A tryptophan on a helix of Primosomal protein I is the landmark of this site, which also includes a phenylalanine in a loop, a second tryptophan and several charged side chains. The binder is an 88-residue helical minibinder. Every structure and binding outcome here is computed, not measured.

Target: MSNVVRIEELRLQQVAKQKTEQQGAKKVSVDDGFTAIPNELLKAILRSKVLGWKGSYLLATILKTLSWHKESDWFTHSQVCEMMNIEPTKYHINQLSAARKELIKERVLFESGKKTGVNLDVFKWEMVNPEKVGSSRNNRDLIPEKVGNGYPEKVGNTKETITKEKINTPIIPQGENLPDGKSLAKSPRRVGEKINFDQIAECWNSENENRGGQLPFVEKINDKRKRAIKKFLGELKAPTAECAANYFRAFFEAMKPHHWGENDRGWRANFDFAIRADIVLRVREEAL

Starting binder: PDFRELYERQGLRRAMRVAFAFLWMYYLAVERAVREGRIEEARYLQELAFAIIRQVEAIAALPEVPEEARRKINRLARNNRRAFERLL

Modelled complex:
Amino acid sequence: MSNVVRIEELRLQQVAKQKTEQQGAKKVSVDDGFTAIPNELLKAILRSKVLGWKGSYLLATILKTLSWHKESDWFTHSQVCEMMNIEPTKYHINQLSAARKELIKERVLFESGKKTGVNLDVFKWEMVNPEKVGSSRNNRDLIPEKVGNGYPEKVGNTKETITKEKINTPIIPQGENLPDGKSLAKSPRRVGEKINFDQIAECWNSENENRGGQLPFVEKINDKRKRAIKKFLGELKAPTAECAANYFRAFFEAMKPHHWGENDRGWRANFDFAIRADIVLRVREEAL
Amino acid sequence: PDFRELYERQGLRRAMRVAFAFLWMYYLAVERAVREGRIEEARYLQELAFAIIRQVEAIAALPEVPEEARRKINRLARNNRRAFERLL
């Protein structure tokens, strides 16, 4: 009897299945990267019936911005060509430039300085009737044809309106996950409690370590830091290590990508930044 | 986000900083969804976080990554995986 043959067949099937999954190139997954898109944005795109060069440009903008939780970003039309796997010919760049201008006019995109972003206020989108647009009805015309050498990184004016942190905001429950400075519990006064500056620094270091240790640690507390810590404790519900630890948790929860070093200079938040009175207030007011 | 692409364009340090910042943002999202009773959403967001962790682990496994960096990154990835598992 060859139950052994059956077992080998099962092993071979398992190996073949693993091989197919290892090749990955035939079946994509979120492990290859992903973009979180609000469902209402995705529905707005479907309803707009945006296609062709405009559709490609919109998707490229989404990949450059929303995929990274950014409101907008600077990118060139040559970079969009690379994403589309097409040569950056003058014709292709001109078609992308025209598409960008049209999407901005329709309020689907916005510009801010040299940056481009998606207008998330989808109810303000002013799409032209697709049947009246005209040029998209040519079934042989997949090749862009028109001239224009303008790059869309010209001056934008305002841009924060669409962005409002909706995409870049940590997903915080609506309401009150941030520290609430007003509900100072009548914390029992700690008899004999002295300012332990090392303990306050350790609250920061512990929270930083628990979150991957990616920010600068506090190694020494000079007199300048001691004064800053004293002022900081005065901004809390109570001048205690417990309140400091709670604040640092809230600070880390409120941090945005640029506080983690996602900016042009690689600047990262640190202890001295976090304990500033104006920063404490901004964390409390959900305005960090 | 595609962290392999970020690693290739901007290097290991940048890619890891951004990846762990994203994991923190997803942790808050999953915690909020659990607290608000949206369990199916929480599981979906957790699976996206696991995808980020797997991207991180795949980068750390590249032969050009120094052994010391690989050990640190894998420790952080393991800690993050455990943290997400405790939420659900």

At the start, binder Pro1, Phe3, Leu6, Val18 and Phe22 gather around that landmark, target Trp68. Each binder mutant is compared with the reference, the best design so far.

Q: Binder Trp24, in helix 2, rests against target Trp260. What does W24R do?

A: Predicted binding is about unchanged, and the reference stays. Arg24 still lies against target Trp260 and hydrogen-bonds to its backbone. The binder shifts, bringing its Tyr27 and Glu31 to target Arg211. These gains may offset the loss of the large ring.

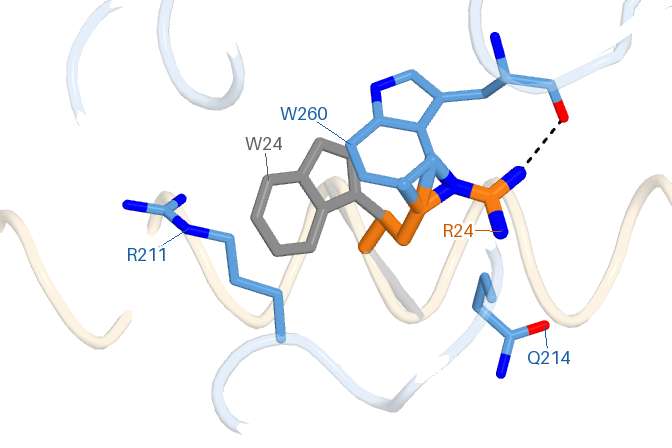
W24R near target Arg211, Gln214 and Trp260, with the old side chain gray, the new one orange and target residues blue. Dashes in these pictures mark polar contacts in a single prediction; the text follows the consensus of the predictions, so the two can differ.

Q: In binder helix 2, Arg17 grazes target Trp260, Gly261 and Gly266, while Arg14, Ala29 and Arg35 of the binder make no steady contact. How does R14L+R17Y+A29Y+R35E fare?

A: It is predicted to weaken binding greatly. No reliable pose emerges, so contacts cannot explain why, though losing three arginines may upset the charge balance.

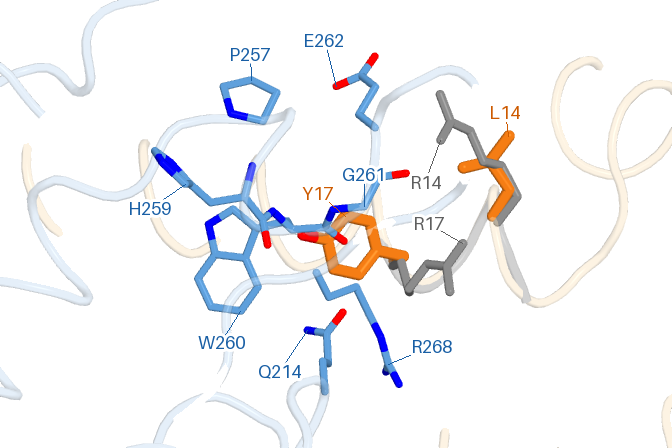
R17Y and R14L laid onto the reference pose, near target Trp260, Gly261, Glu262 and Arg268.

Q: Binder Ala21, Leu28 and Tyr44 have no lasting hold on the target. What follows from A21S+L28N+Y44I?

A: This mutant is predicted to strengthen binding and becomes the reference. In a shifted pose, binder Ser21 meets target Trp260, and binder Asn28 hydrogen-bonds to target Arg211 and the Glu253 backbone. Binder Ile44 has no steady partner. An amide plausibly suits this polar patch better than leucine, but no edit is tested alone.

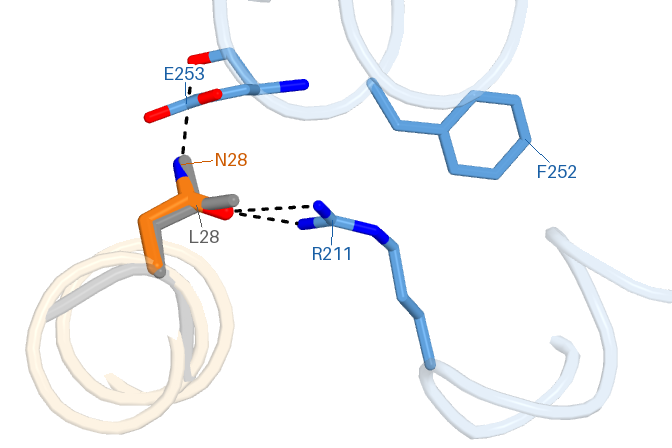
L28N near target Arg211, Phe252 and Glu253.

Q: Binder Pro1 touches target Phe34 and Trp68 and shares a backbone hydrogen bond with Phe34; binder Glu8 has no steady partner. What about P1V+E8D?

A: The pair is predicted to weaken binding. Val1 keeps those contacts and adds a backbone hydrogen bond to target Ser67, so contacts do not explain the loss. Proline's rigidity may matter, or aspartate may suit helix 1 less well.

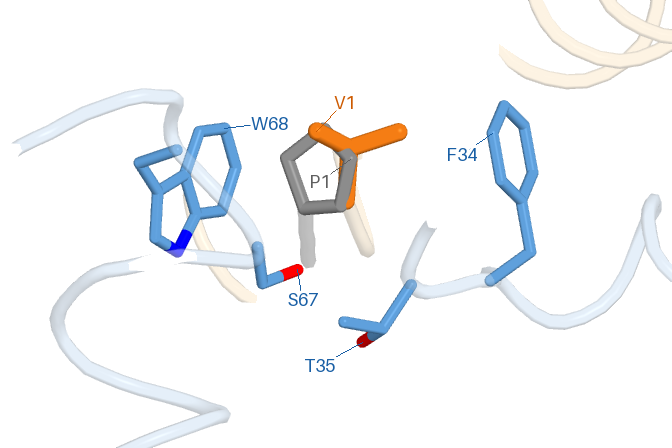
P1V near target Phe34, Ser67 and Trp68.

Q: Binder Met25, in helix 2, leans on target His69. What does M25E change?

A: The edit is predicted to strengthen binding and is kept. Glu25 hydrogen-bonds to target His69, suggesting that the imidazole prefers a polar partner, although binder Ser21 loses touch with target Trp260.

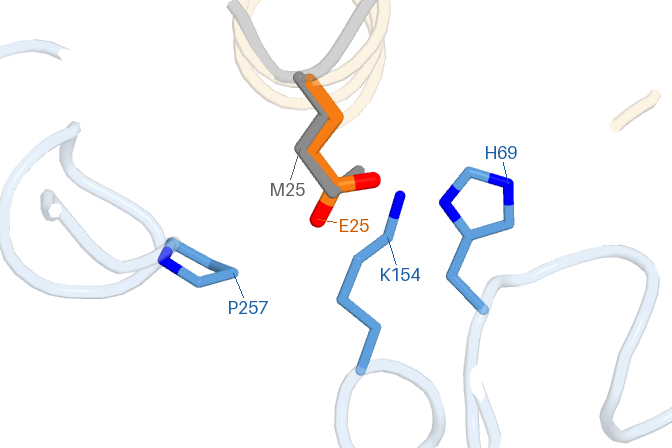
M25E near target His69, Lys154 and Pro257.

Q: Asp2, in the binder's opening loop, only brushes target Asp32, Gly33 and Trp68. What is the effect of D2A?

A: Binding is predicted to weaken sharply. Ala2 brushes the same residues, but the binder moves, losing the hydrogen bonds from its Pro1 to target Phe34 and its Glu25 to target His69. Aspartate may help shape the loop.

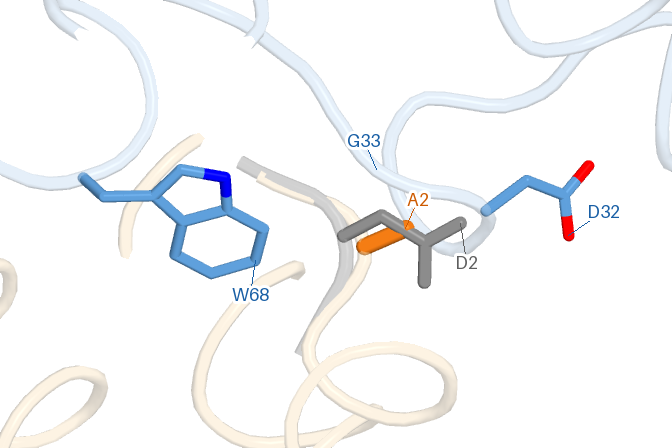
D2A near target Asp32, Gly33 and Trp68.

Q: Binder Phe22, in helix 2, lies against target Trp68 and His69. How does F22L compare?

A: It is predicted to weaken binding. Leu22 reaches His69 but not Trp68, and the pose shifts. Spanning both target rings probably takes the larger, flat side chain.

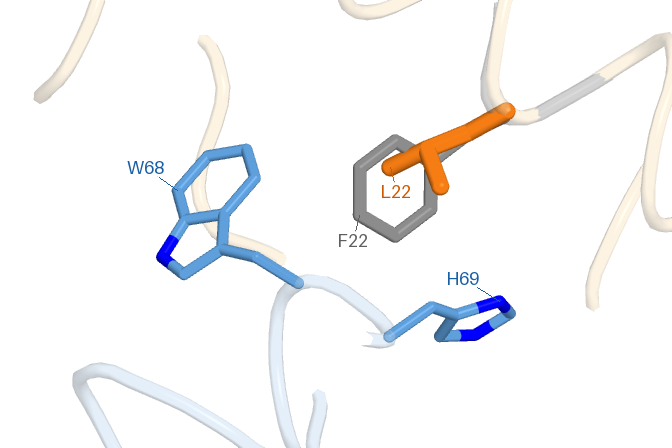
F22L near target Trp68 and His69.

Q: Binder Pro1 contacts target Phe34 and Trp68, binder Glu25 bonds to target His69, binder Tyr27 rests on target Arg211, and binder Arg35 skims target Glu253. What does P1R+E25D+Y27V+R35P do?

A: These edits are predicted to weaken binding severely, leaving no dependable pose to inspect. Proline may disrupt helix 2, and the shorter side chains may miss their partners.

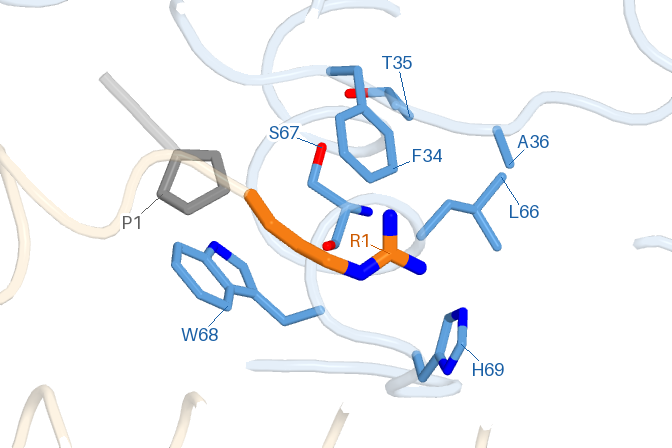
P1R near target Phe34, Trp68 and His69.

Q: Binder Val18 touches target Trp68. Binder Trp24 touches target Arg211, Met255 and Trp260 and bonds to the Phe252 backbone. Binder Glu40 and Phe84 lack steady contacts. What about V18L+W24N+E40D+F84H?

A: Together they are predicted to strengthen binding, and all four carry forward. Leu18 stays on target Trp68, while Asn24 keeps the contacts with target Phe252 and Trp260 and hydrogen-bonds to Arg211. Binder Asp2 and Ser21 settle against target Gly33 and Trp260, respectively. A compact amide may fit well here, though the credit cannot be assigned.

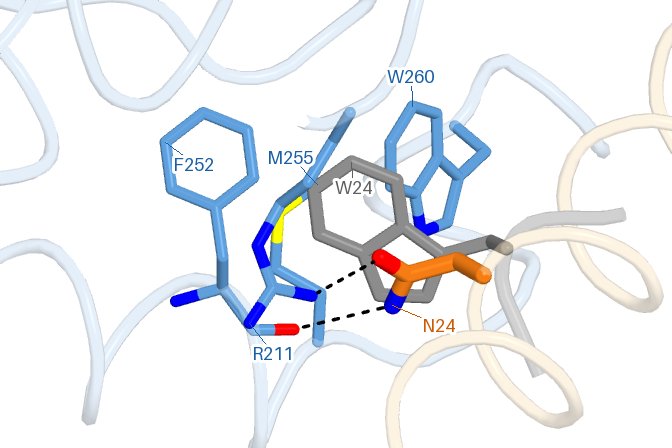
W24N near target Arg211, Phe252, Met255 and Trp260.

Q: Binder Pro1 and Ile52 both touch target Phe34, and binder Asn24 bonds to target Arg211 and Phe252. How does P1M+N24R+I52L fare?

A: Binding is predicted to weaken greatly, and no trustworthy pose shows why. Arg24 might be repelled by target Arg211, but arginine is tolerated there in the starting design, so the edits around target Phe34 may matter as well.

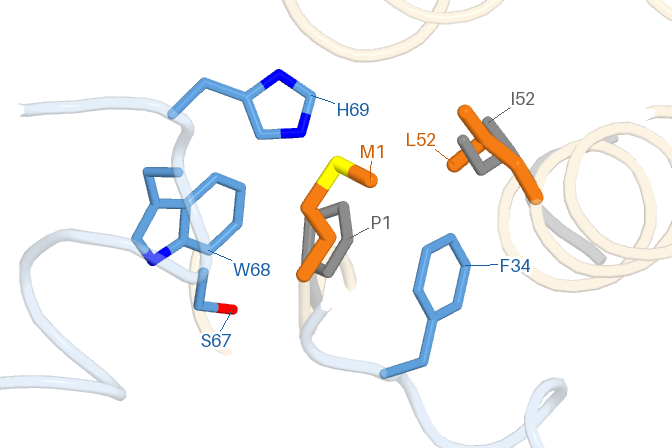
P1M and I52L near target Phe34 and Trp68.

Q: Binder Phe3 rests on target Trp68, binder Asn24 bonds to target Arg211 and Phe252, and binder Tyr26 meets target Phe34. What follows from F3Y+N24A+Y26L?

A: The mutant is predicted to weaken binding substantially. Tyr3 still touches target Trp68, but Ala24 loses the hydrogen bonds and Leu26 has no steady contact. The pose shifts, and binder Pro1 leaves target Phe34. Both ends of the interface probably suffer.

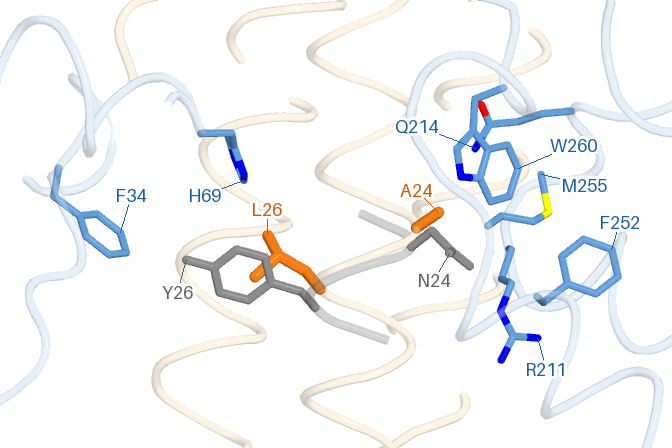
N24A and Y26L near target Phe34, Arg211, Phe252 and Trp260.

Q: Binder Phe3 and Leu6 sit against target Trp68, and binder Arg17 hydrogen-bonds to the backbone of target Gly261. What does F3Y+L6M+R17L do?

A: It is predicted to weaken binding sharply. All three keep their packing partners, but leucine's side chain cannot make arginine's hydrogen bond. Binder Pro1 and Gln55 also lose their bonds to target Phe34 and Val30, hinting that even mild edits around Trp68 can disturb neighboring contacts.

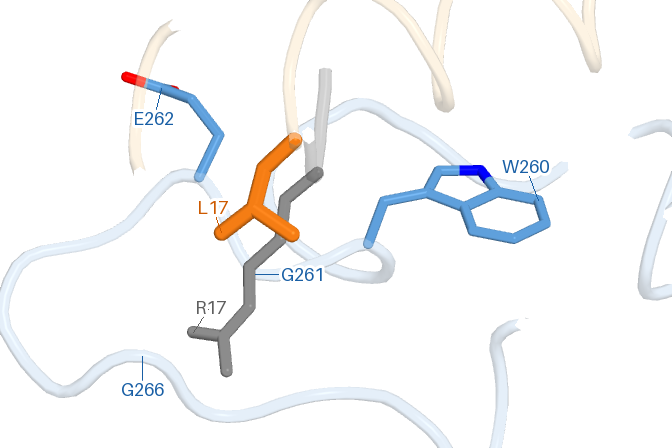
R17L near target Trp260, Gly261, Glu262 and Gly266.

Q: Binder Asp2 now rests on target Gly33, while binder Gln10, in helix 1, has no steady partner. What about D2A+Q10G?

A: This pair is predicted to weaken binding. Ala2 only grazes the target, Gly10 gains no contact, and the pose shifts, again consistent with aspartate supporting the loop.

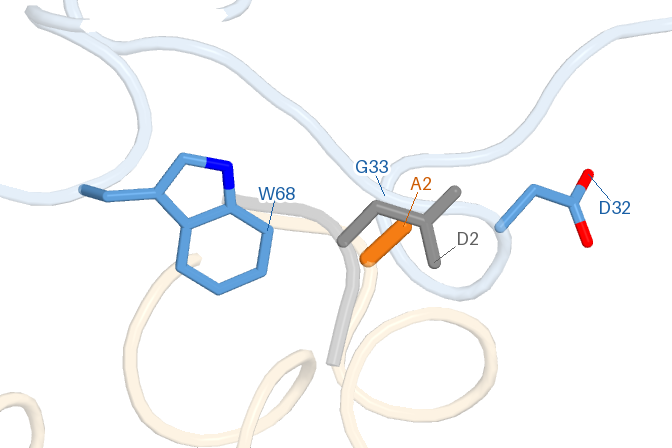
D2A beside target Asp32, Gly33 and Trp68.

Q: Binder Phe3 and Phe20 touch target Trp68 and Gln214, respectively, and binder Arg86 bonds to the backbone of target Asn210. How does F3Y+F20I+R86M compare?

A: Binding is predicted to weaken greatly. In a shifted pose, Ile20 reaches target Gln214 and Trp260, but binder Tyr3 and Met86 disengage and binder Pro1 leaves target Phe34. Every F3Y mutant loses that backbone bond, which casts suspicion on the added hydroxyl without isolating it.

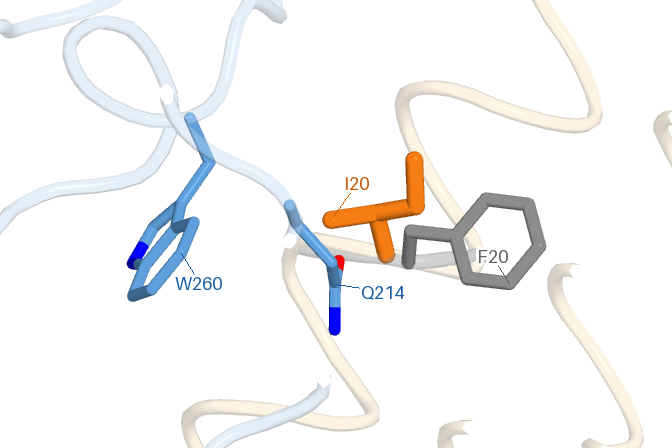
F20I near target Gln214 and Trp260.

Q: Binder Ser21 nestles against target Pro257 and Trp260, and binder Leu76 against target Gln214; binder Ala29 and Glu41 lack steady contacts. What does S21A+A29V+E41Q+L76V do?

A: The combination is predicted to weaken binding. The pose shifts, with Ala21 keeping target Trp260 but losing Pro257, and Val76 staying on target Gln214. The smaller side chains may fill the interface less well.

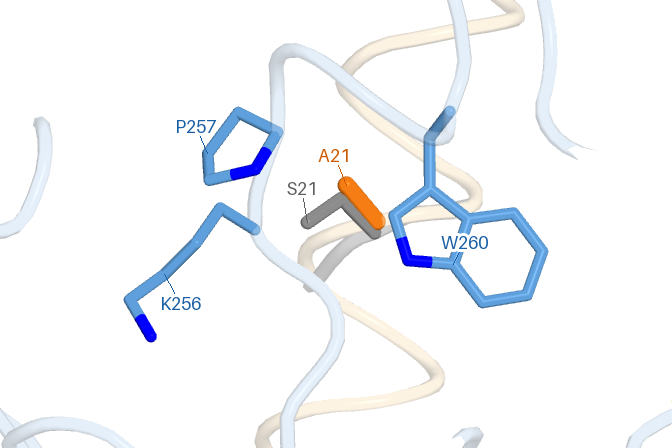
S21A near target Lys256, Pro257 and Trp260.

Q: Binder Gln10 makes no steady contact, and binder Leu76, in helix 4, touches target Gln214. What follows from Q10G+L76Y?

A: The mutant is predicted to strengthen binding and becomes the reference. Tyr76 covers target Gly213 as well as Gln214, and binder Arg17 gains contact with target Trp260. A flat ring plausibly suits this glycine-rich loop, though Gly10, still without a partner, could contribute indirectly.

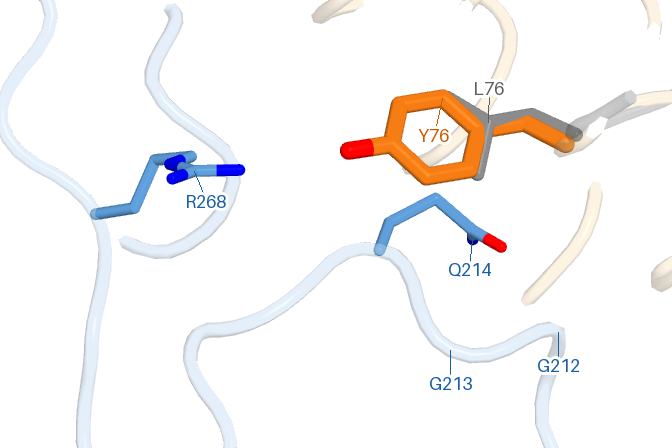
L76Y near target Gly212, Gly213, Gln214 and Arg268.

The best design carries Q10G+V18L+A21S+W24N+M25E+L28N+E40D+Y44I+L76Y+F84H, which together are predicted to strengthen binding greatly over the start.

Final binder: PDFRELYERGGLRRAMRLAFSFLNEYYNAVERAVREGRIDEARILQELAFAIIRQVEAIAALPEVPEEARRKINRYARNNRRAHERLL

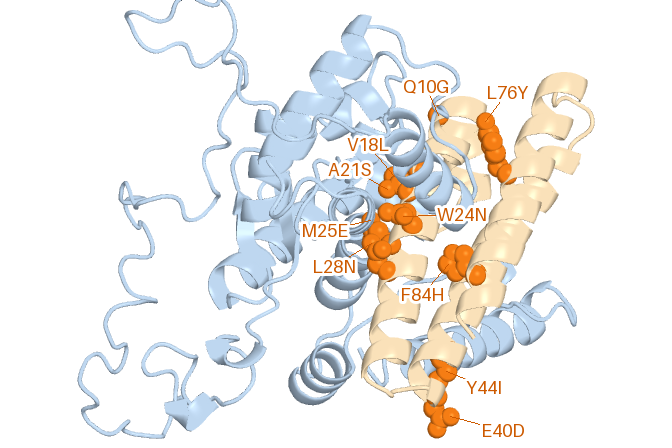
The final complex, with the target pale blue, the binder pale orange and side chains that differ from the start as orange spheres.

The predictions favor a hydrophobic cradle for target Trp68, built from binder Pro1, Phe3, Leu6, Leu18 and an aromatic Phe22. Target Phe34 is covered by binder Tyr26, Leu48 and Ile52 and bonds to the backbone of binder Pro1, apparently with support from the neighboring Asp2.

Along helix 2, the predictions favor polar side chains: glutamate at 25 for target His69, asparagines at 24 and 28 for target Arg211 and the Phe252 and Glu253 backbones, and serine at 21 beside target Trp260. In helix 4 they favor an aromatic residue at 76 against target Gly213 and Gln214. Of these gains, only M25E is shown in isolation.

The edits to avoid, by the same predictions, are trimming binder Asp2 to alanine and replacing the ring of binder Phe22 with leucine. Combined mutants also caution against replacing binder Pro1, adding a hydroxyl to its Phe3, or stripping hydrogen-bonding groups from its positions 17 and 24.